The starting design is a 66-residue minibinder that lays its first two helices against a bacterial SnoaL-like domain-containing protein.

Target: MRKSMLLFLPLAVVGACRPPQQSLTEADRSAVAETVKRIVTGVFAAASRRDAAGLVSGFAADPDAHPIVWNGVAQPTIERLRATADSFYGAIAGLESSASGEIGTMVLAPDAAAVEVPFTFTITTKSGKRVPGQGVATALLRKRAGAWKIVHWHESEQHFDAVMQQVFGARH

Starting binder: MDEAVAILRLFGAIADYLDDEEAAEFFWLFWDYQRTESRGDPRSPANLRRLARFAYRMLRKHRRRR

Co-folded model of the target and the binder:
């Protein structure tokens, strides 16, 4: 007979009930959206300063996957991303980079979001040639220990090979 | 430590002294390494060696400016 178990189970559930994890309000979703947009636009701002340390500061220190995939090439670690960015910034004389349209946000959970950002850039070569380009990035962000960080960034750039040939010349 | 990181840091230390041609050669050598690395191409170690040799050649060429 199960009547004694049923009698104690309802009482224990009521007495030990935690509220369900709160669903996000529209205000909470808007606050997350503003926060993740700011982090993502901060990546372009750091790039425009040619600041590799600033670039990686928006990223989680220990991402679960490659921190970035860029035109079919992956950086396997944050350390590699920073070193790669710093070398690229040193190989040019200037970079202007910014979001170029509506930044799309998807608040997937209280601690997870995705951002789609169209962007433009202009590279200034060491001889002063200015080369424009454009692309789209998708960033995945997680909130961990009270802070939102990028855990993965994927971007593609239109006509990447042609743009790089304008910056660095034809391949040999 | 990632060997490519060491080479990239060495290159970063002299980047301001490189002309457009030297910067371009570095970019294309590193691009070849990265693409073959990302694909698991067996040529990746050879591309890393080419990149390393170029980086050390640039270090020797530009050491007086440091």
């Amino acid at each position: 007979m199960r009547k004694s178990m049923l009698l104690f189970l309802p009482l224990a559930v009521v007495g030990a009930c935690r509220p369900p994890q709160q669903s996000l309000t529209e205000a909470d979703r808007s606050a997350v959206a503003e926060t993740v947009k700011r982090i993502v636009t901060g990546v372009f701002a750091a790039a425009s300063r040619r600041d590799a340390a600033g670039l990686v500061s928006g990223f989680a220190a220990d991402p679960d996957a490659h921190p970035i995939v860029w035109n079919g090439v992956a950086q396997p670690t944050i350390e590699r991303l920073r070193a790669t960015a710093d070398s690229f910034y040193g190989a040019i004389a200037g970079l202007e980079s910014s979001a170029s349209g509506e930044i799309g946000t998807m608040v997937l959970a209280p601690d997870a979001a995705a951002v789609e950002v169209p962007f433009t850039f202009t590279i200034t070569t060491k001889s002063g040639k200015r080369v424009p380009g454009q692309g789209v990035a998708t960033a995945l962000l997680r909130k961990r220990a009270g802070a939102w960080k990028i855990v993965h960034w994927h971007e593609s750039e239109q006509h990447f090979d042609a743009v790089m040939q304008q910056v660095f010349g034809a391949r040999h | 430590m990632d060997e490519a990181v060491a080479i990239l840091r060495l290159f970063g230390a002299i980047a301001d002294y490189l002309d457009d041609e030297e910067a371009a050669e570095f970019f294309w050598l590193f691009w070849d390494y990265q693409r073959t690395e990302s694909r698991g191409d067996p040529r990746s170690p050879a591309n890393l060696r080419r990149l390393a040799r170029f980086a050390y050649r640039m270090l020797r060429k530009h050491r007086r400016r440091r």

The binder's first helix runs along the target helix bearing E79, R80, A83 and S87. Its second helix presents F27, W28 and W31 to a largely hydrophobic target surface that includes W70, V73, F160, M164 and F168. Around this lie polar contacts, including binder D20 with target K126 and S127, and binder D32 with target R171.

All structures and binding outcomes here are computed, not measured. Each variant is built on and compared with the reference, the best design up to that point.

## Position 9

The first mutation is R to A at position 9, where the arginine forms a salt bridge with target E79. It is predicted to have a neutral influence on binding. Alanine makes no lasting contact, so the bridge seems dispensable in this setting, as exposed ion pairs often are.

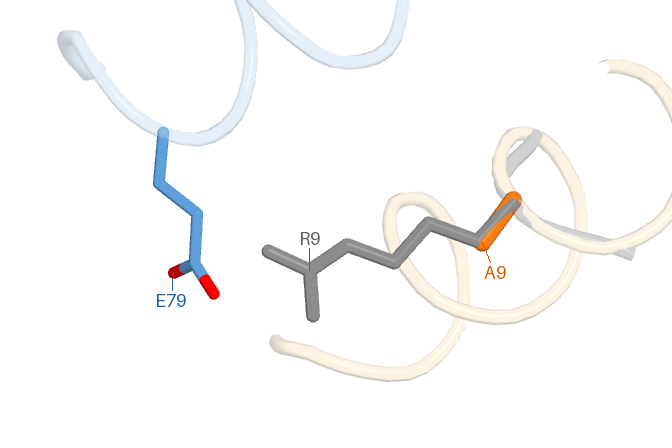
R to A at position 9 beside target E79, with the old side chain gray, the new one orange and target residues blue. Throughout, dashed lines are the polar contacts of just the one model drawn; the text follows the consensus of the predictions, so the two can differ.

## Positions 15 and 38

This variant combines A to T at position 15 with S to F at position 38. A15 touches target G90 and makes a backbone hydrogen bond to K126, while S38 bonds to the target's A74 backbone. The predicted outcome is a wash. Threonine keeps both contacts, and phenylalanine exchanges the hydrogen bond for packing against target G72, V73 and A74, perhaps an even trade.

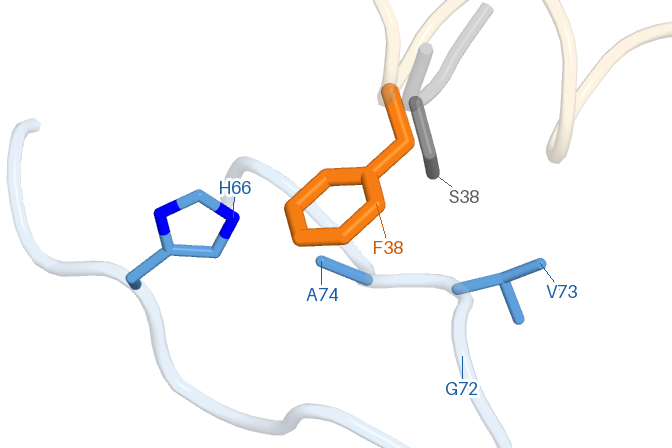
S to F at position 38, with target H66, G72, V73 and A74.

## Position 2

D to E at position 2 lengthens an acid that pairs with target R80. Modelled binding holds steady. Glutamate finds no stable partner, and binder A4 and V5 lose contact with target R80 and A83, respectively, suggesting that these contacts contribute little.

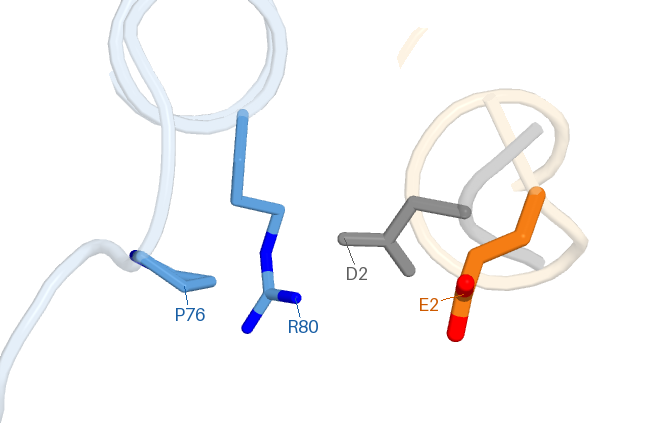
D to E at position 2, with target P76 and R80.

## Positions 31 and 35

Here W to V at position 31 accompanies R to F at position 35. W31 rests against target W70, V73 and F160, and R35 against V73. The predicted association is weaker than in the reference. Valine only grazes target R171, phenylalanine scarcely reaches V73, and binder S38 loses its hydrogen bond. Removing the large indole from a hydrophobic patch is the likelier cause, though the mutations are not tested separately.

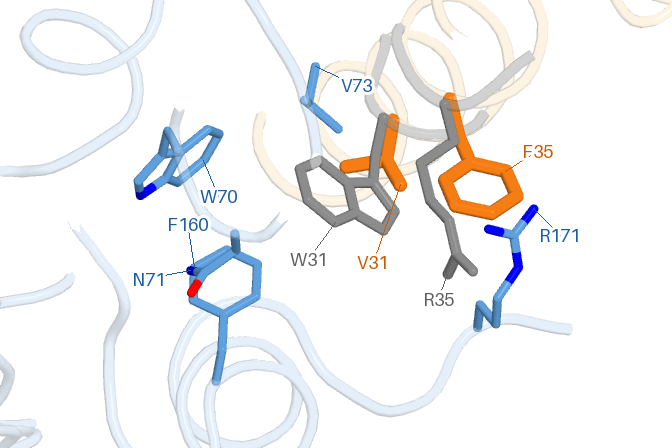
W to V at position 31 and R to F at position 35, with target W70, N71, V73, F160 and R171.

## Position 26

F to V at position 26 removes a ring that lies against target S87. The mutation is expected neither to favor nor to disfavor binding. Valine hardly reaches the serine, but a ring against a small polar residue probably offers little to lose.

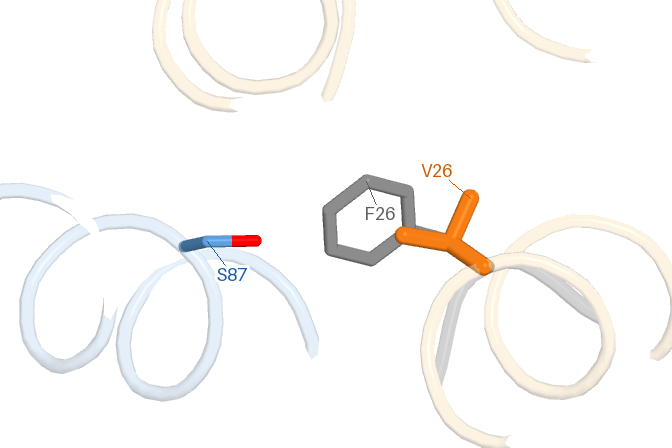
F to V at position 26, with target S87.

## Position 18

L to D at position 18 puts an acid in a binder loop where leucine only brushes target K126. The computed result is neither gain nor loss. Aspartate forms no salt bridge with the lysine, and binder A15 loses its contacts with target G90 and K126 at no apparent cost.

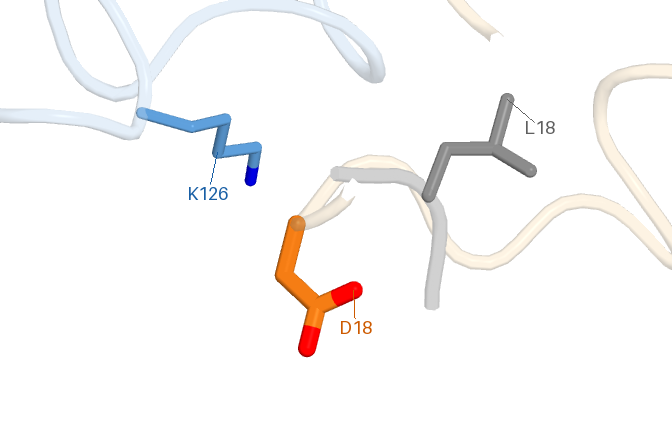
L to D at position 18, with target K126.

## Position 8

L to I at position 8 alters a residue that sits against target A83 and T84 and makes a backbone hydrogen bond to S87. Predicted binding deteriorates. Isoleucine keeps that bond and A83 but touches R80 instead of T84, while binder A4 and V5 each lose a contact. Branching close to the backbone may fit less well against the target helix.

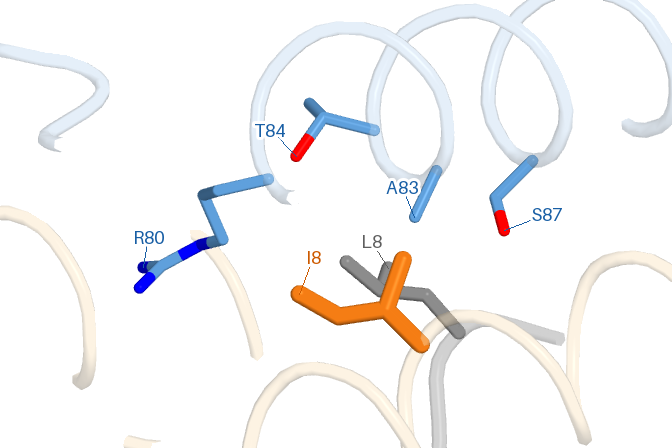
L to I at position 8, with target R80, A83, T84 and S87.

## Position 16

D to K at position 16 reverses a charge in glancing contact with target K126. The modelled interaction is stronger, and this variant becomes the reference. Lysine only skims target G90 and K126, and binder A4 and V5 again shed contacts, so the interface does not explain the gain. One possibility is that a positive charge near the helix's C-terminal end stabilizes the binder itself.

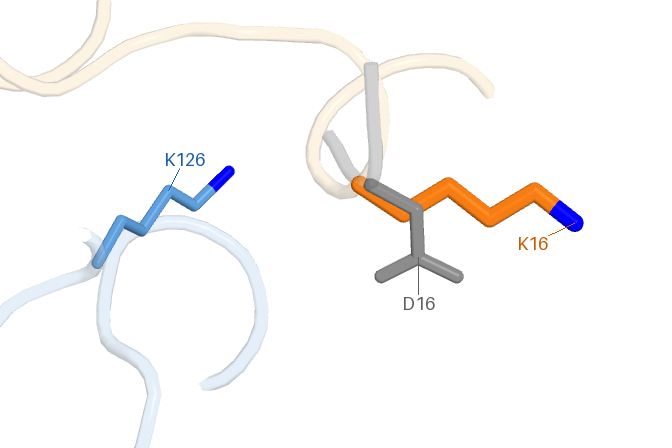
D to K at position 16, with target K126.

## Position 5

V to T at position 5 replaces a methyl with a hydroxyl in a side chain lying against target E79 and R80. The mutation is predicted to favor binding and is carried forward. Threonine retains both contacts and adds a hydrogen bond to R80, although binder R9 loses its salt bridge. A polar group of similar shape plausibly suits these charged neighbors better.

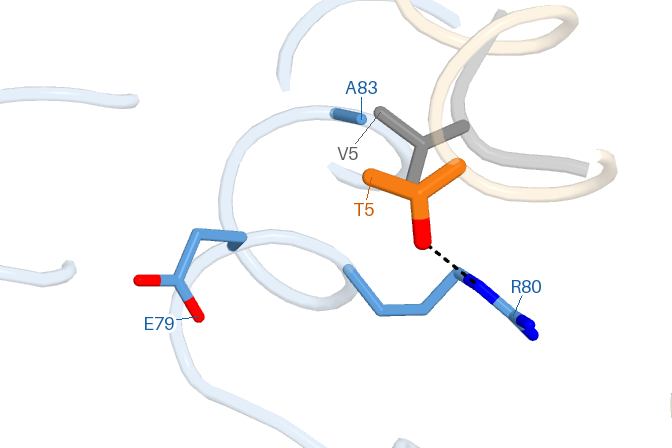
V to T at position 5, with target E79, R80 and A83.

## Position 11

F to Y at position 11 adds a hydroxyl to a ring that contacts target S87. The predicted outcome is a large loss. Tyrosine still touches S87, but binder G12 loses its backbone hydrogen bond to that serine, and binder F27 parts from target F88. The hydroxyl may be hard to accommodate, disturbing how the binder's helices sit.

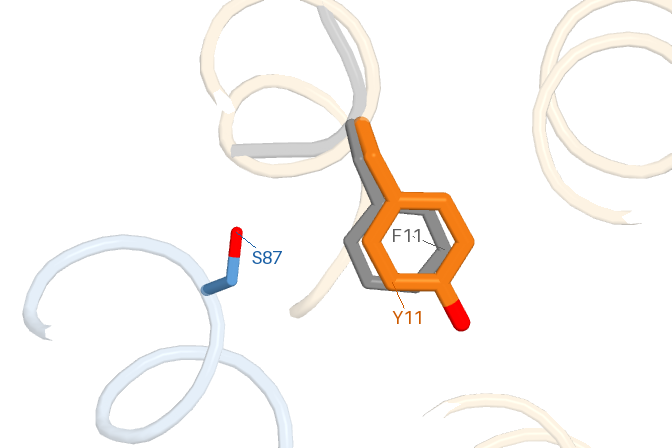
F to Y at position 11, with target S87.

## Positions 18 and 34

This variant pairs L to F at position 18 with Q to L at position 34. L18 now makes a backbone hydrogen bond to target K126, while Q34 touches target V73 and bonds to Q75 and R80. Computed binding improves, and both mutations enter the reference.

F18 is only just in contact with K126, and L34 keeps V73 alone. Binder M1 gains target E79 and binder F30 gains W70, while binder T5 stops packing against R80 and binder L8 and G12 lose their bonds to S87. Better hydrophobic seating may outweigh the lost hydrogen bonds, but neither mutation can be credited individually.

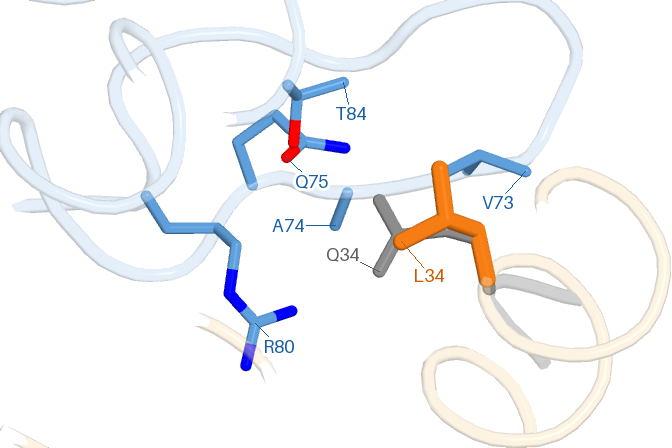
Q to L at position 34, with target V73, A74, Q75, R80 and T84.

## Position 38

S to T at position 38 adds a methyl to the residue bonded to the target's A74 backbone. The predicted interaction is about as strong as before. Threonine preserves the bond and also touches target V73, apparently too small an addition to matter, so serine stays.

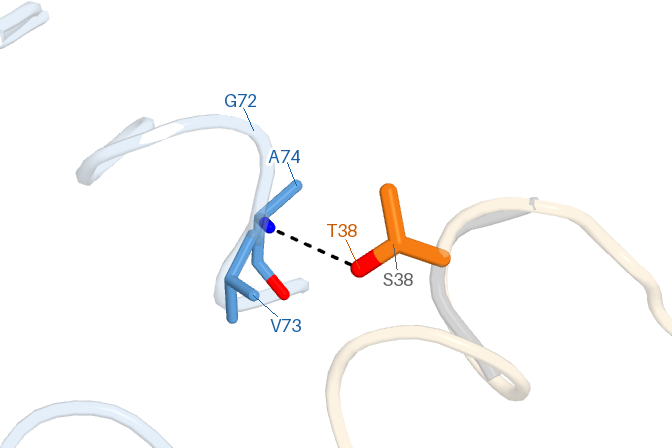
S to T at position 38, with target G72, V73 and A74.

## Position 24

A to G at position 24 deletes a methyl that meets target F168. The modelled effect on binding is neutral. Glycine makes only marginal contact, but binder A23 and F27 also cover that ring in the reference and may suffice.

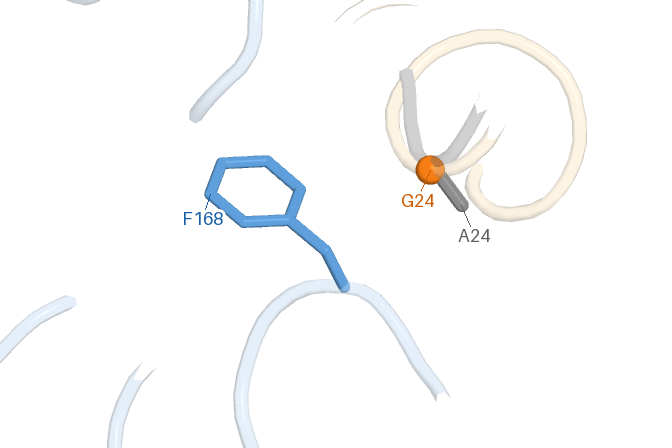
A to G at position 24, with target F168.

## Positions 9 and 38

R to A at position 9 is now combined with S to T at position 38. R9 here lies against target A83, and S38 bonds to the target's A74 backbone. The result is a heavy predicted loss, with no reliable docking arrangement from which to read contacts. Each mutation was neutral alone, but the alanine was tried on the starting design. R9 may matter more in this background, or the two changes may interact.

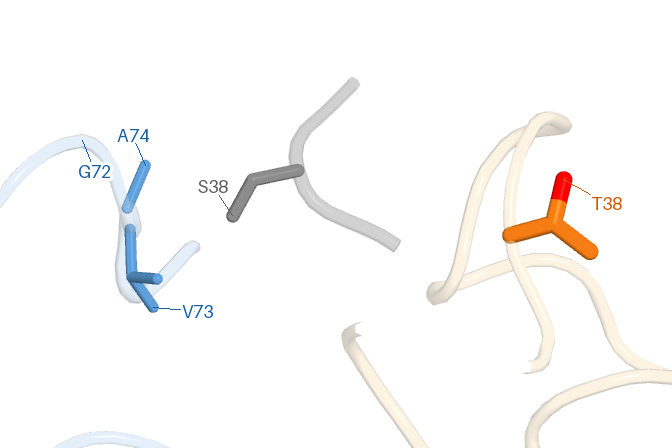
S to T at position 38, laid onto the reference's pose, with target G72, V73 and A74.

## Position 23

A to K at position 23 introduces a long, charged side chain where alanine nestles against target A91 and F168. Predicted binding falls sharply. Lysine keeps only A91, and binder A15, K16 and D20 all lose hydrogen bonds to target K126, although binder L8 and F11 gain contacts. The site probably lacks room, and repulsion from K126 may add to the problem.

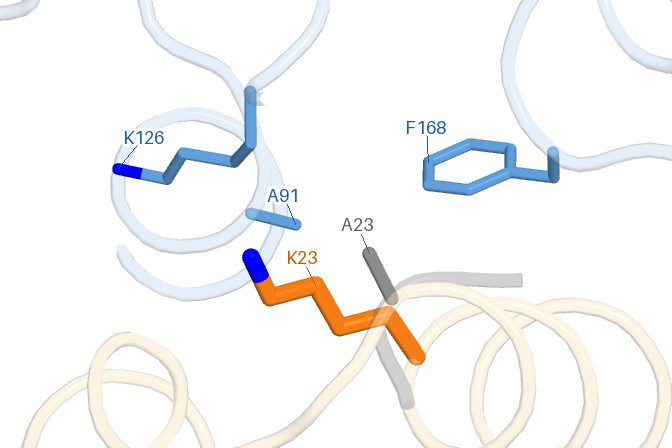
A to K at position 23, with target A91, K126 and F168.

## Position 32

D to Y at position 32 replaces the acid that pairs with target R171. The computed association is far weaker, and the binder can no longer be placed with confidence. This salt bridge may be an important anchor, though the bulk of tyrosine could also be responsible.

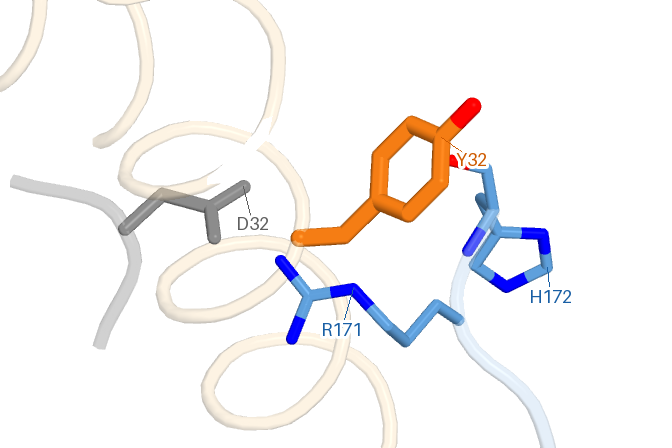
D to Y at position 32, laid onto the reference's pose, with target R171 and H172.

## Positions 20 and 50

D to E at position 20 comes with R to K at position 50. D20 lies against target K126 and S127, bonding to both backbones and the serine side chain, while R50 has no persistent target contact. Together they are predicted to leave binding about the same. Glutamate keeps only the bond to the S127 side chain, K50 stays unengaged, and binder A23 gains contact with K126. Retaining the acid and one bond may be enough.

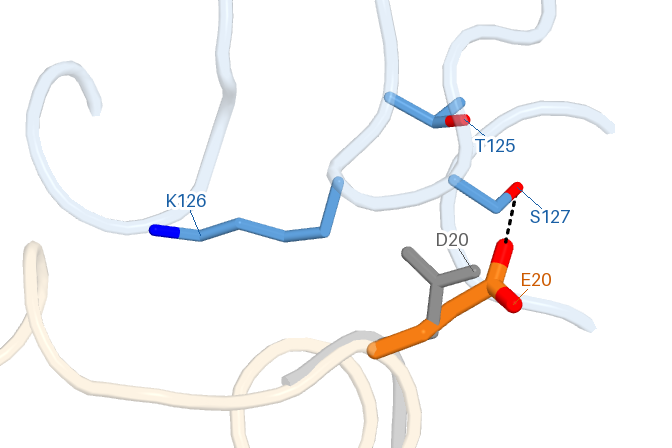
D to E at position 20, with target T125, K126 and S127.

## Position 30

F to M at position 30 replaces a ring set among target W70, T84 and F88. The predicted outcome is roughly even. Methionine only brushes target T84 and S87, while binder A15 gains target A91. The contacts do not readily explain why losing this aromatic packing costs so little.

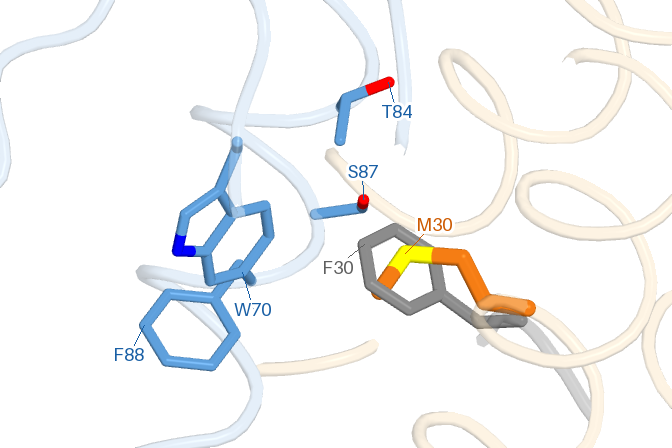
F to M at position 30, with target W70, T84, S87 and F88.

## Positions 20 and 23

D to H at position 20 is paired with A to L at position 23. D20 grips target K126 and S127, and A23 meets target A91 and F168. Modelled binding deteriorates severely. Histidine leaves the K126 loop and merely grazes target F168 and G169, while leucine keeps only A91. Despite some new packing, binder A15, A24 and F27 lose target K126, F168 and F88, respectively. Crowding at position 23 would fit the lysine result, but losing the acid could matter as much.

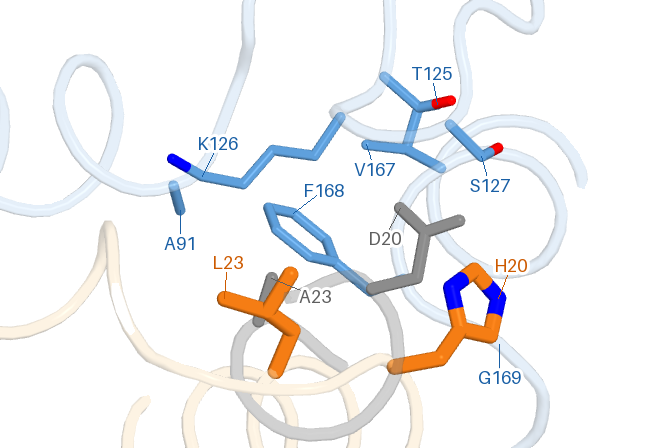
D to H at position 20 and A to L at position 23, with target A91, K126, S127 and F168.

## What the target asks of a binder

The best design overall carries V to T at position 5, D to K at position 16, L to F at position 18 and Q to L at position 34. It is predicted to bind far better than the starting design, with a confidently modelled interface.

Final binder: MDEATAILRLFGAIAKYFDDEEAAEFFWLFWDYLRTESRGDPRSPANLRRLARFAYRMLRKHRRRR

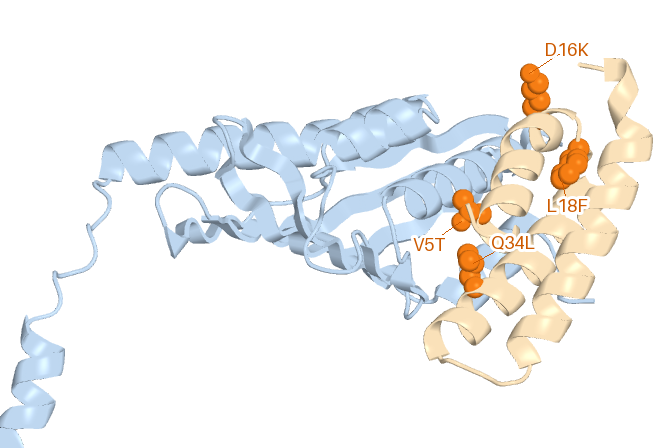
The final complex, with the target pale blue, the binder pale orange and side chains that differ from the start as orange spheres.

The predictions favor a hydrophobic second helix. Binder W31 covers target W70, V73 and F160, while F27 and W28, never mutated here, cover the region around target M164. Leucine at position 34, beside target V73, is favored together with phenylalanine at 18. Position 23 appears to need a small side chain against target A91 and F168.

On the first helix, the models prefer threonine at 5 for its hydrogen bond to target R80, leucine over isoleucine at 8, phenylalanine over tyrosine at 11, and lysine over aspartate at 16. At the polar margins, they favor acids at 20, for the target's K126 and S127 loop, and at 32, for target R171.

Binder positions 2, 24, 26, 30 and 38 tolerate the single substitutions tried. The changes to avoid, on these predictions, are bulk at 23, an added hydroxyl at 11, tyrosine in place of the acid at 32, and probably shrinking W31. Mutations that look harmless separately, as at 9 and 38, need checking again when combined or moved to a new background.